Binder edits against a dinitrogenase iron-molybdenum cofactor biosynthesis domain

The target is a dinitrogenase iron-molybdenum cofactor biosynthesis domain-containing protein from Anaerolineae.

Target sequence: MKIAVSSKGAGLGAWMEPNLAKCGFLMIVDKGRDFKAIENKLDEITLAKTAIAEGVDALIAGKIDEPARNLLRQNGIQIYKAQNGSVWELIDQLSEGKLSIMD

Starting minibinder: SKEYRELLKKVREEKKKLEREVAEAKAAGNEKLYKVFTQALKQAIDVEKHIKDKTEDQAIHLMKYFLRKMAEMRAANQ

Modelled complex:
Amino acid sequence: MKIAVSSKGAGLGAWMEPNLAKCGFLMIVDKGRDFKAIENKLDEITLAKTAIAEGVDALIAGKIDEPARNLLRQNGIQIYKAQNGSVWELIDQLSEGKLSIMD
Amino acid sequence: SKEYRELLKKVREEKKKLEREVAEAKAAGNEKLYKVFTQALKQAIDVEKHIKDKTEDQAIHLMKYFLRKMAEMRAANQ
């Protein structure tokens, strides 16, 4: 299971950014906790396309505007809602079934 | 604050212990423990790096989370 997380910084200890459009980095984390951090250089749609190209199964954020949200869902990416926490903690919470799906 | 400083001391002590355990596992040829301790050490380094880029409450939360996860990891491997 590969997971994208909206993050302020690069690393598992970085704090999430609830607004995907304003993230500093899109963290891509795989099953073994190997990760890469992809800098947000353009916009929210480009981040959604990046998540799709990385083959993520899920994305964690607090807010995603409708165009990016629709694109993610159309490509089979499940979106989970979170407002606060480190990337590491949020990955664990997702694995434990503690995050709600974003409507 | 006093809680922040005490937790940071514990995180640093845990990091040093992990450094020793990685070296010992490598010297013993114990690949399972080497992988477990190496991953834990990477996490300790990441935690120590990121306590400076957040609020004190967030840093305290992260350090507590780290220490709890280390205790769980150690229990699962002993």
């Amino acid at each position: 299971m590969k997971i994208a997380v909206s993050s302020k910084g690069a690393g598992l200890g970085a704090w999430m950014e609830p607004n995907l459009a304003k993230c500093g980095f899109l963290m891509i984390v795989d099953k073994g906790r190997d990760f890469k951090a992809i800098e947000n250089k353009l916009d929210e749609i480009t981040l959604a396309k990046t998540a799709i190209a990385e083959g993520v199964d899920a994305l964690i954020a607090g807010k995603i505007d409708e165009p990016a949200r629709n694109l993610l869902r159309q490509n089979g990416i499940q979106i989970y809602k979170a407002q606060n926490g480190s990337v590491w903690e949020l990955i664990d919470q997702l694995s434990e079934g503690k995050l709600s799906i974003m409507d | 604050s006093k809680e922040y400083r005490e937790l940071l001391k514990k995180v640093r002590e845990e990091k040093k212990k992990l450094e020793r355990e990685v070296a010992e596992a490598k010297a013993a040829g114990n690949e399972k423990l080497y992988k477990v301790f190496t991953q834990a050490l990477k996490q300790a380094i990441d935690v120590e790096k990121h306590i400076k880029d957040k609020t004190e409450d967030q840093a305290i939360h992260l350090m507590k989370y780290f220490l709890r996860k280390m205790a769980e990891m150690r229990a699962a491997n002993q």

All structures and binding changes described here are a model's predictions, not measurements.

The first mutant carries His50→Asp, in the binder's second helix, and is strongly disfavored by the calculation. In the starting design, which is the current lead, His50 hydrogen bonds to the backbone of target Ala10 and rests against Gly13 and Ala14 in the same loop. The mutant has no reliable pose. Aspartate is charged and cannot normally donate a hydrogen bond, so it may be a poor partner for the loop's carbonyls.

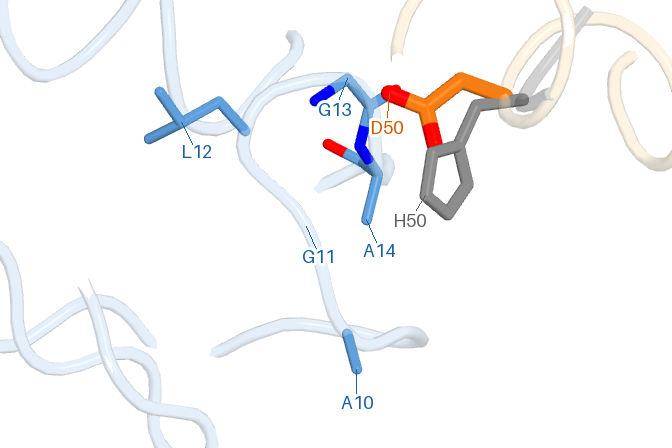
His50→Asp laid onto the lead's pose near target Ala10, Gly13 and Ala14, with the old side chain gray, the new one orange and target residues blue. The close-ups each come from a single predicted structure, whose polar contacts are dashed; a bond that most other predictions lack is treated as absent in the text.

Asp46→Glu, one turn earlier in that helix, is predicted to be damaging. Aspartate touches target Gly11 and Leu12 and hydrogen bonds to the backbone of Leu12 and Gly13. Glutamate keeps only the Gly11 contact and the Leu12 bond. Elsewhere, binder His61 stops packing on target Glu89, and binder Leu62 leaves Gly13. The charge is unchanged, which suggests that one extra methylene spoils the fit to the backbone NH groups.

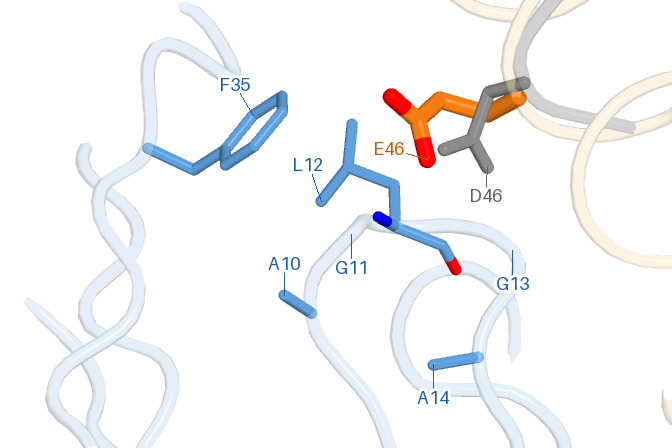
Asp46→Glu with target Gly11, Leu12 and Gly13.

The calculation disfavors Leu62→Phe, in the binder's third helix. Leucine lies against target Gly13, which has no side chain and so lets a neighbor approach closely. A rigid ring may be too bulky here, though the mutant's placement is too uncertain to show it.

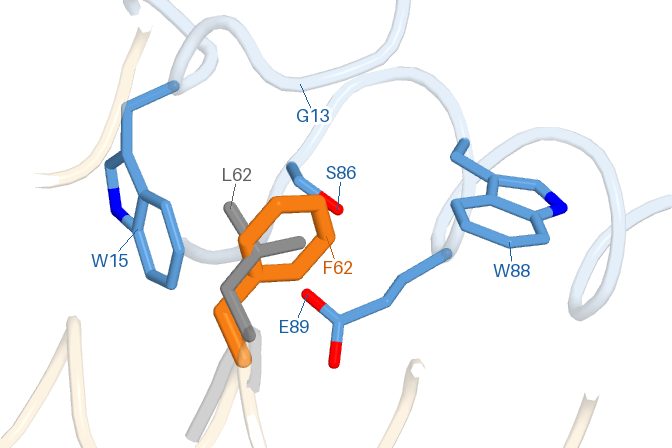
Leu62→Phe with target Gly13, Trp15, Ser86 and Trp88.

Next door, His61→Leu is predicted to be damaging. Histidine packs against target Trp15 and Glu89 and hydrogen bonds to the glutamate. Leucine retains only the Trp15 contact. A hydrocarbon can cover an indole but cannot bond to a carboxylate, so the polar half of histidine's role probably matters.

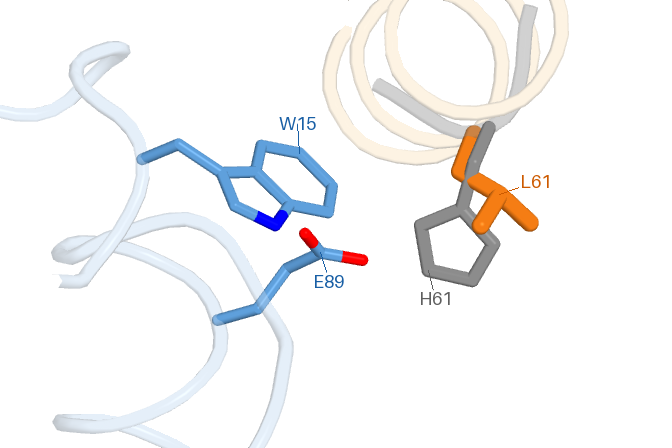
His61→Leu with target Trp15 and Glu89.

Gln58→Lys, near the start of the third helix, is disfavored by the calculation. Glutamine lies on target Trp15, whereas the lysine mutant cannot be placed with confidence. Lysine can pair well with aromatic rings, but here the flat, neutral amide may fit better.

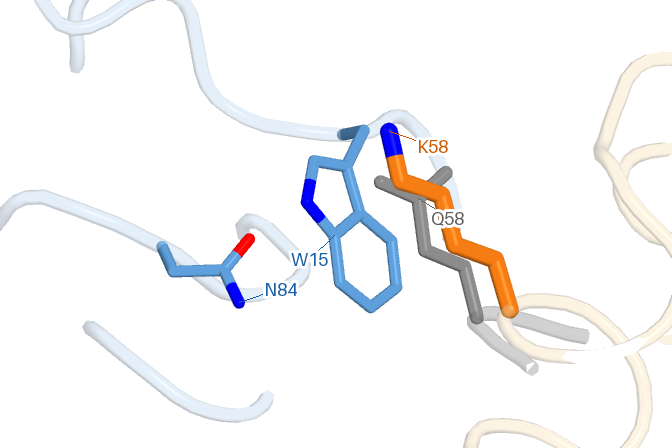
Gln58→Lys with target Trp15 and Asn84.

Further along the third helix, Phe66→Trp is predicted to be severely damaging. Phenylalanine packs against Trp88 on a target helix, and the model finds no dependable complex for the mutant. Both side chains are aromatic, so the likely problem is finding room for the larger one.

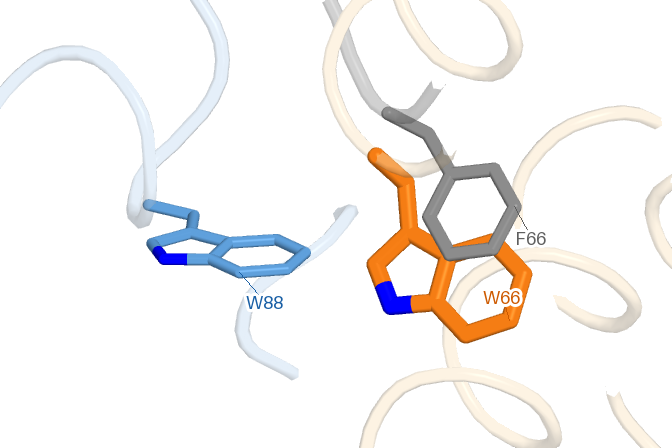
Phe66→Trp with target Trp88.

The calculation strongly disfavors Asp46→Tyr, back in the second helix. The edit removes the carboxylate that bonds to the backbone of target Leu12 and Gly13, and no convincing pose remains. A long phenol is unlikely to reproduce bonds made at such short reach.

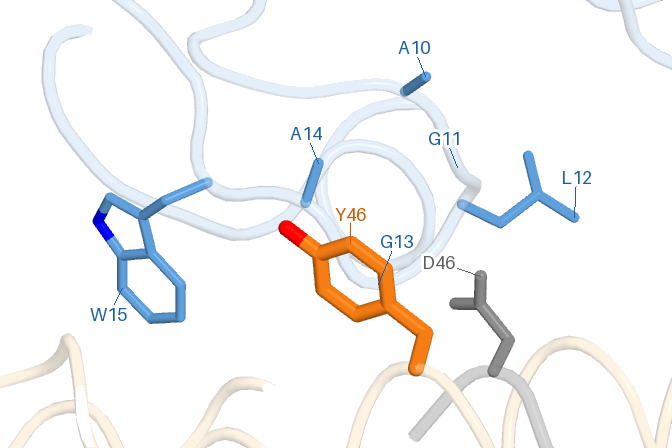
Asp46→Tyr beside the target loop from Ala10 to Trp15.

For Lys69→Phe, in the third helix, the prediction is severe damage. Lysine lays its chain against target Trp88 and forms a salt bridge with Asp92. The mutant's binding mode is unresolved, but phenylalanine could at best replace the packing, leaving the acid without this partner.

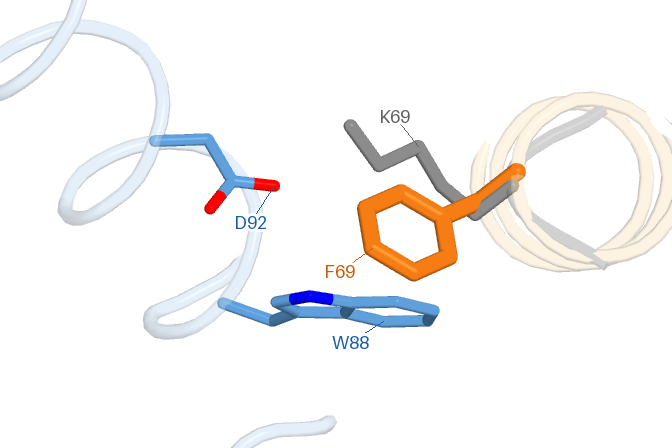
Lys69→Phe laid onto the lead's pose near target Trp88 and Asp92.

Gln43→Phe, in the second helix, is disfavored by the calculation. Glutamine contacts target Trp88, and the mutant yields no trustworthy arrangement to explain the loss. A tryptophan nearby evidently does not guarantee that another ring will help.

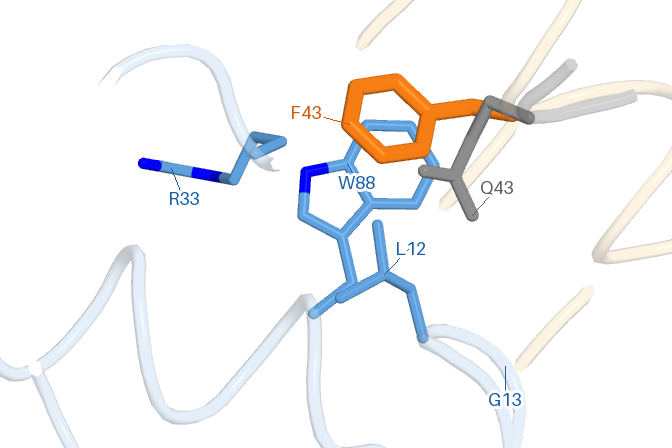
Gln43→Phe with target Leu12, Arg33 and Trp88.

Leu62→Asp is predicted to be tolerated, with essentially no change. The third-helix leucine's contact with target Gly13 gives way to packing on Trp15 and a hydrogen bond to Ser86, while binder Lys69 loses its salt bridge to Asp92. These changes may roughly cancel. Position 62 thus seems to mind bulk more than polarity. The edit is not carried forward.

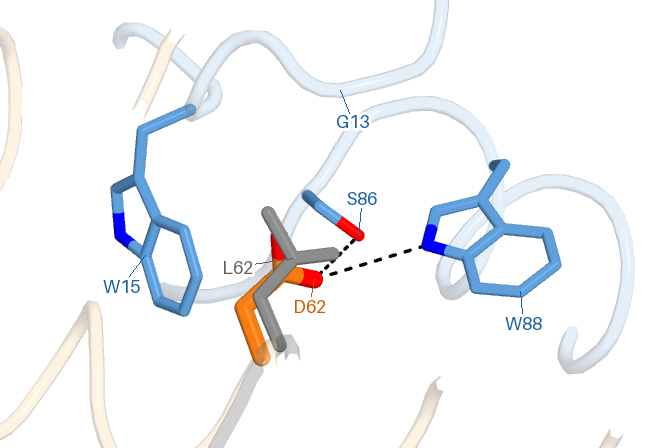
Leu62→Asp with target Gly13, Trp15 and Ser86.

Lys54→Arg, in the loop joining the binder's second and third helices, is predicted to be damaging. Both residues touch target Trp15 and hydrogen bond to the Gly13 backbone. The only contact lost is the packing of binder His61 on Glu89. The larger charged head may shift its neighbors, but the contacts say little more.

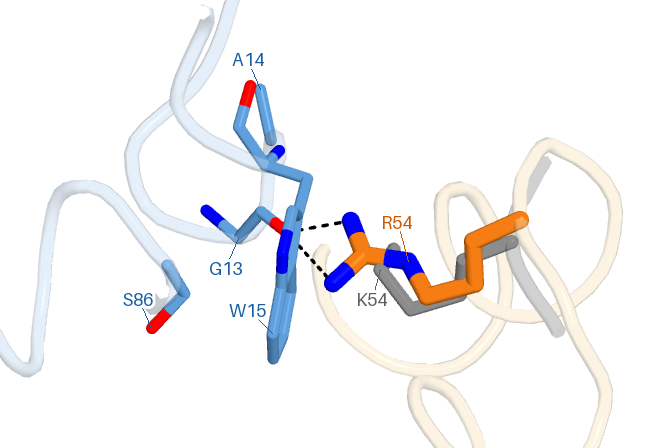
Lys54→Arg with target Gly13 and Trp15.

His50→Tyr is strongly disfavored by the calculation. Histidine fits against target Ala10, Gly13 and Ala14, while tyrosine leaves the model without a credible pose. The larger ring probably crowds the gap between the second helix and the target loop.

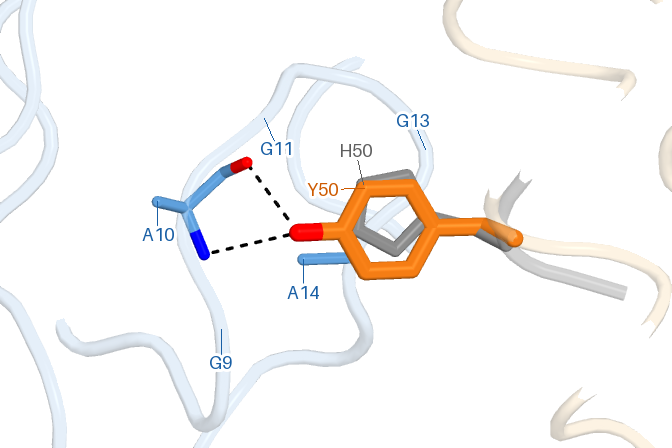
His50→Tyr with target Ala10, Gly13 and Ala14.

The calculation disfavors Phe66→Asn. The third helix gives up a ring that packs on target Trp88, and the resulting complex is uncertain. Since tryptophan also fares poorly, the position appears to need a nonpolar surface of about phenylalanine's size.

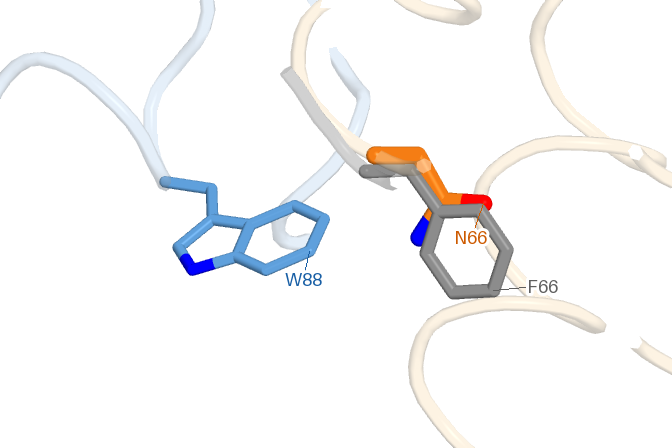
Phe66→Asn with target Trp88.

Lys54→Leu, in the binder's connecting loop, is predicted to be advantageous. Leucine keeps the packing on target Trp15 and gives up lysine's hydrogen bond to the Gly13 backbone. Arginine keeps that bond yet fares worse, so a compact nonpolar cover for the indole may be worth more than a bond from a flexible, charged chain. This mutant becomes the current lead.

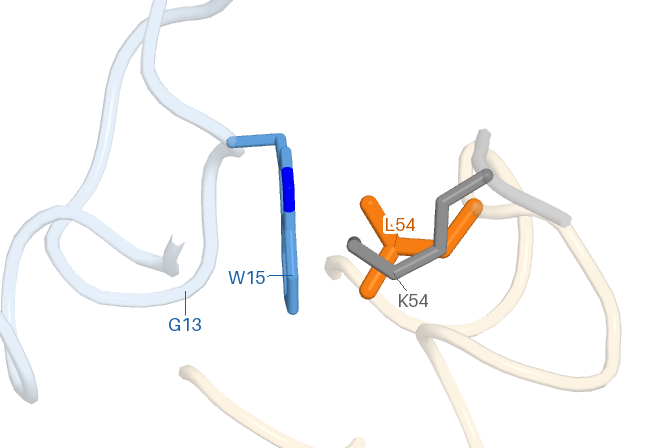
Lys54→Leu with target Gly13 and Trp15.

His50→Asn, added to the Leu54 design, is strongly favored by the calculation. In that design, histidine bonds to the backbone of target Ala10 and touches Gly11, Gly13 and Ala14. Asparagine keeps the Gly13 and Ala14 packing and bonds to the Ala14 backbone instead. Binder Gln43 now reaches Leu12, and binder Asp46 gains contact with Gly11, as though the smaller residue lets the second helix settle against the loop. Aspartate is similar in size, so the neutral amide, able to both donate and accept hydrogen bonds, is probably important too. The current lead now carries Leu54 and Asn50.

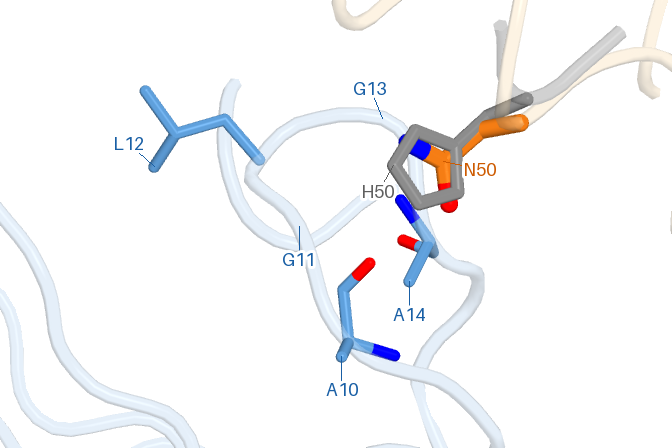
His50→Asn beside the target loop from Ala10 to Ala14.

Gln58→Ala is predicted to be severely damaging to the current lead. Both residues touch target Trp15 from the third helix, so the pattern of contacts does not explain the drop. A methyl group presumably covers much less of the ring. Together with the lysine result, this suggests that both glutamine's reach and its neutral amide count.

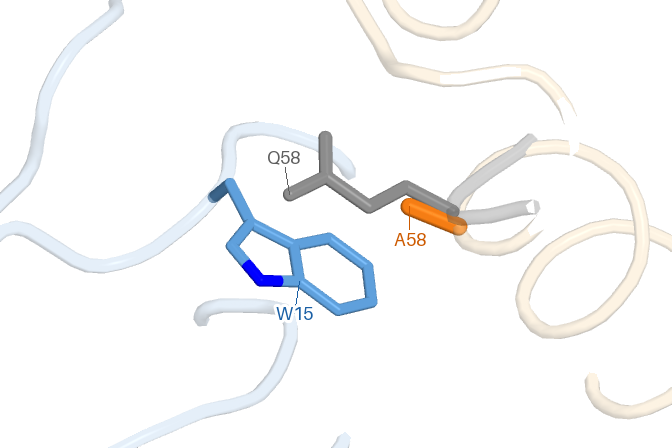
Gln58→Ala with target Trp15.

Leu62→Phe, now made in the current lead, is strongly disfavored by the calculation. The ring keeps leucine's contact with target Gly13 and adds Ser86 and Trp88. Binder Gln39 gains hydrogen bonds to the backbone of target Gly32 and Arg33, and binder Asp46 meets Phe35, but binder His61 loses Trp15. The ring seems to push the binder into a different seating, and more contacts need not mean a better interface.

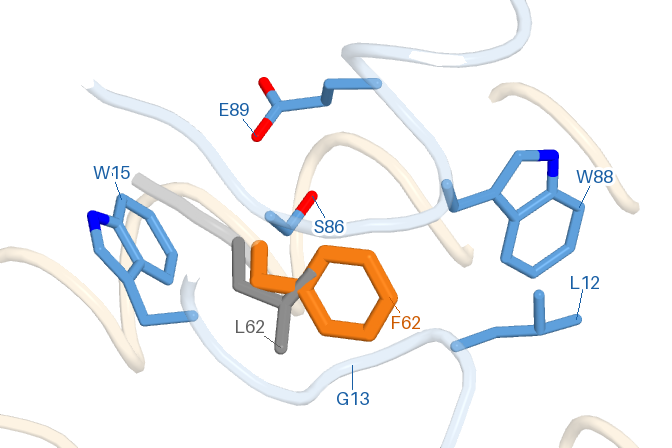
Leu62→Phe with target Gly13, Trp15, Ser86 and Trp88.

The prediction for Asn50→Lys is severe damage. Lysine still touches target Gly13, but loses Ala14 and bonds to the Ala10 backbone instead. Along the second helix, Gln43 loses target Leu12, and Asp46 loses both its Gly11 contact and its bond to Leu12. The long, charged chain appears to undo the close fit that asparagine allows.

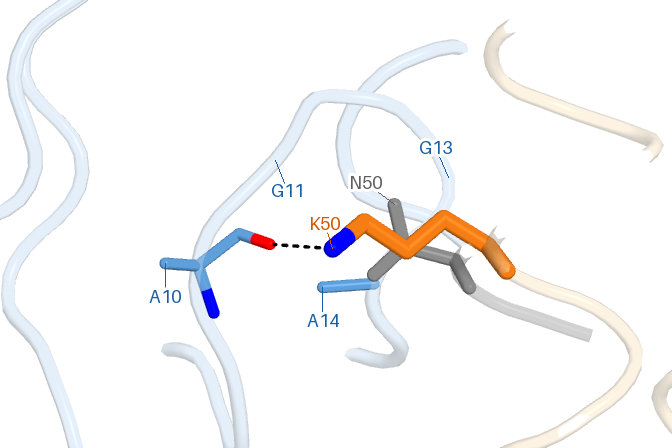
Asn50→Lys with target Ala10, Gly13 and Ala14.

Asp46→His is strongly disfavored by the calculation. Aspartate's contacts with target Gly11 and Leu12 and both its backbone bonds disappear, and histidine touches only Phe35. Binder Asn50 picks up bonds to the Ala10 and Gly13 backbone, while binder Gln43 loses Leu12. The new bonds apparently cannot replace a short carboxylate seated in the loop.

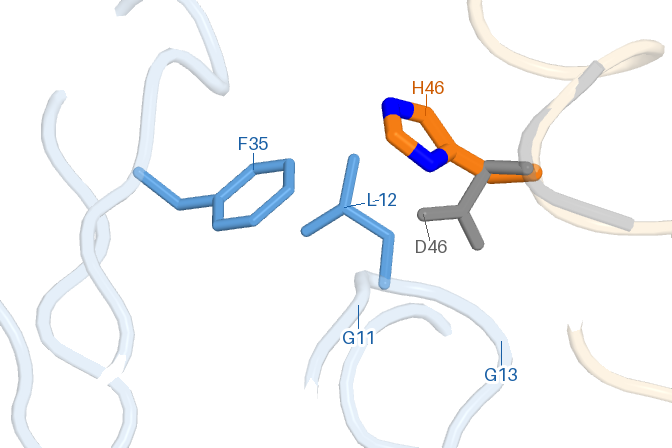
Asp46→His with target Gly11, Leu12, Gly13 and Phe35.

The best design overall carries Lys54→Leu and His50→Asn. It is strongly favored over the starting design by the calculation, and its interface is modelled with confidence.

Final sequence: SKEYRELLKKVREEKKKLEREVAEAKAAGNEKLYKVFTQALKQAIDVEKNIKDLTEDQAIHLMKYFLRKMAEMRAANQ

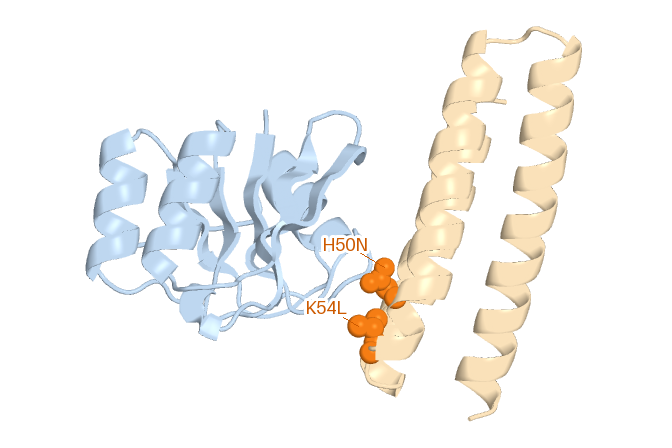
The final complex, with the target pale blue, the binder pale orange and the side chains that differ from the start as orange spheres.

Against the target loop from Ala10 to Ala14, the predictions favor short side chains that bond to backbone: aspartate at binder position 46 and neutral asparagine at 50. Around target Trp15, they favor leucine at 54, glutamine at 58 and histidine at 61, which also bonds to target Glu89. Binder position 62 accepts leucine or aspartate.

Around target Trp88, the predictions favor keeping binder Gln43, Phe66 and Lys69, the last also pairing with target Asp92. Binder Tyr65 packs on Trp88 and Glu89 and bonds to Asp92, though its importance is untested. They argue against new or larger aromatic rings at binder positions 43, 46, 50, 62, 66 and 69, a longer acid at 46, charge at 50, positive charge at 54 or 58, trimming 58 or 66, and removing the polar partners of target Glu89 and Asp92.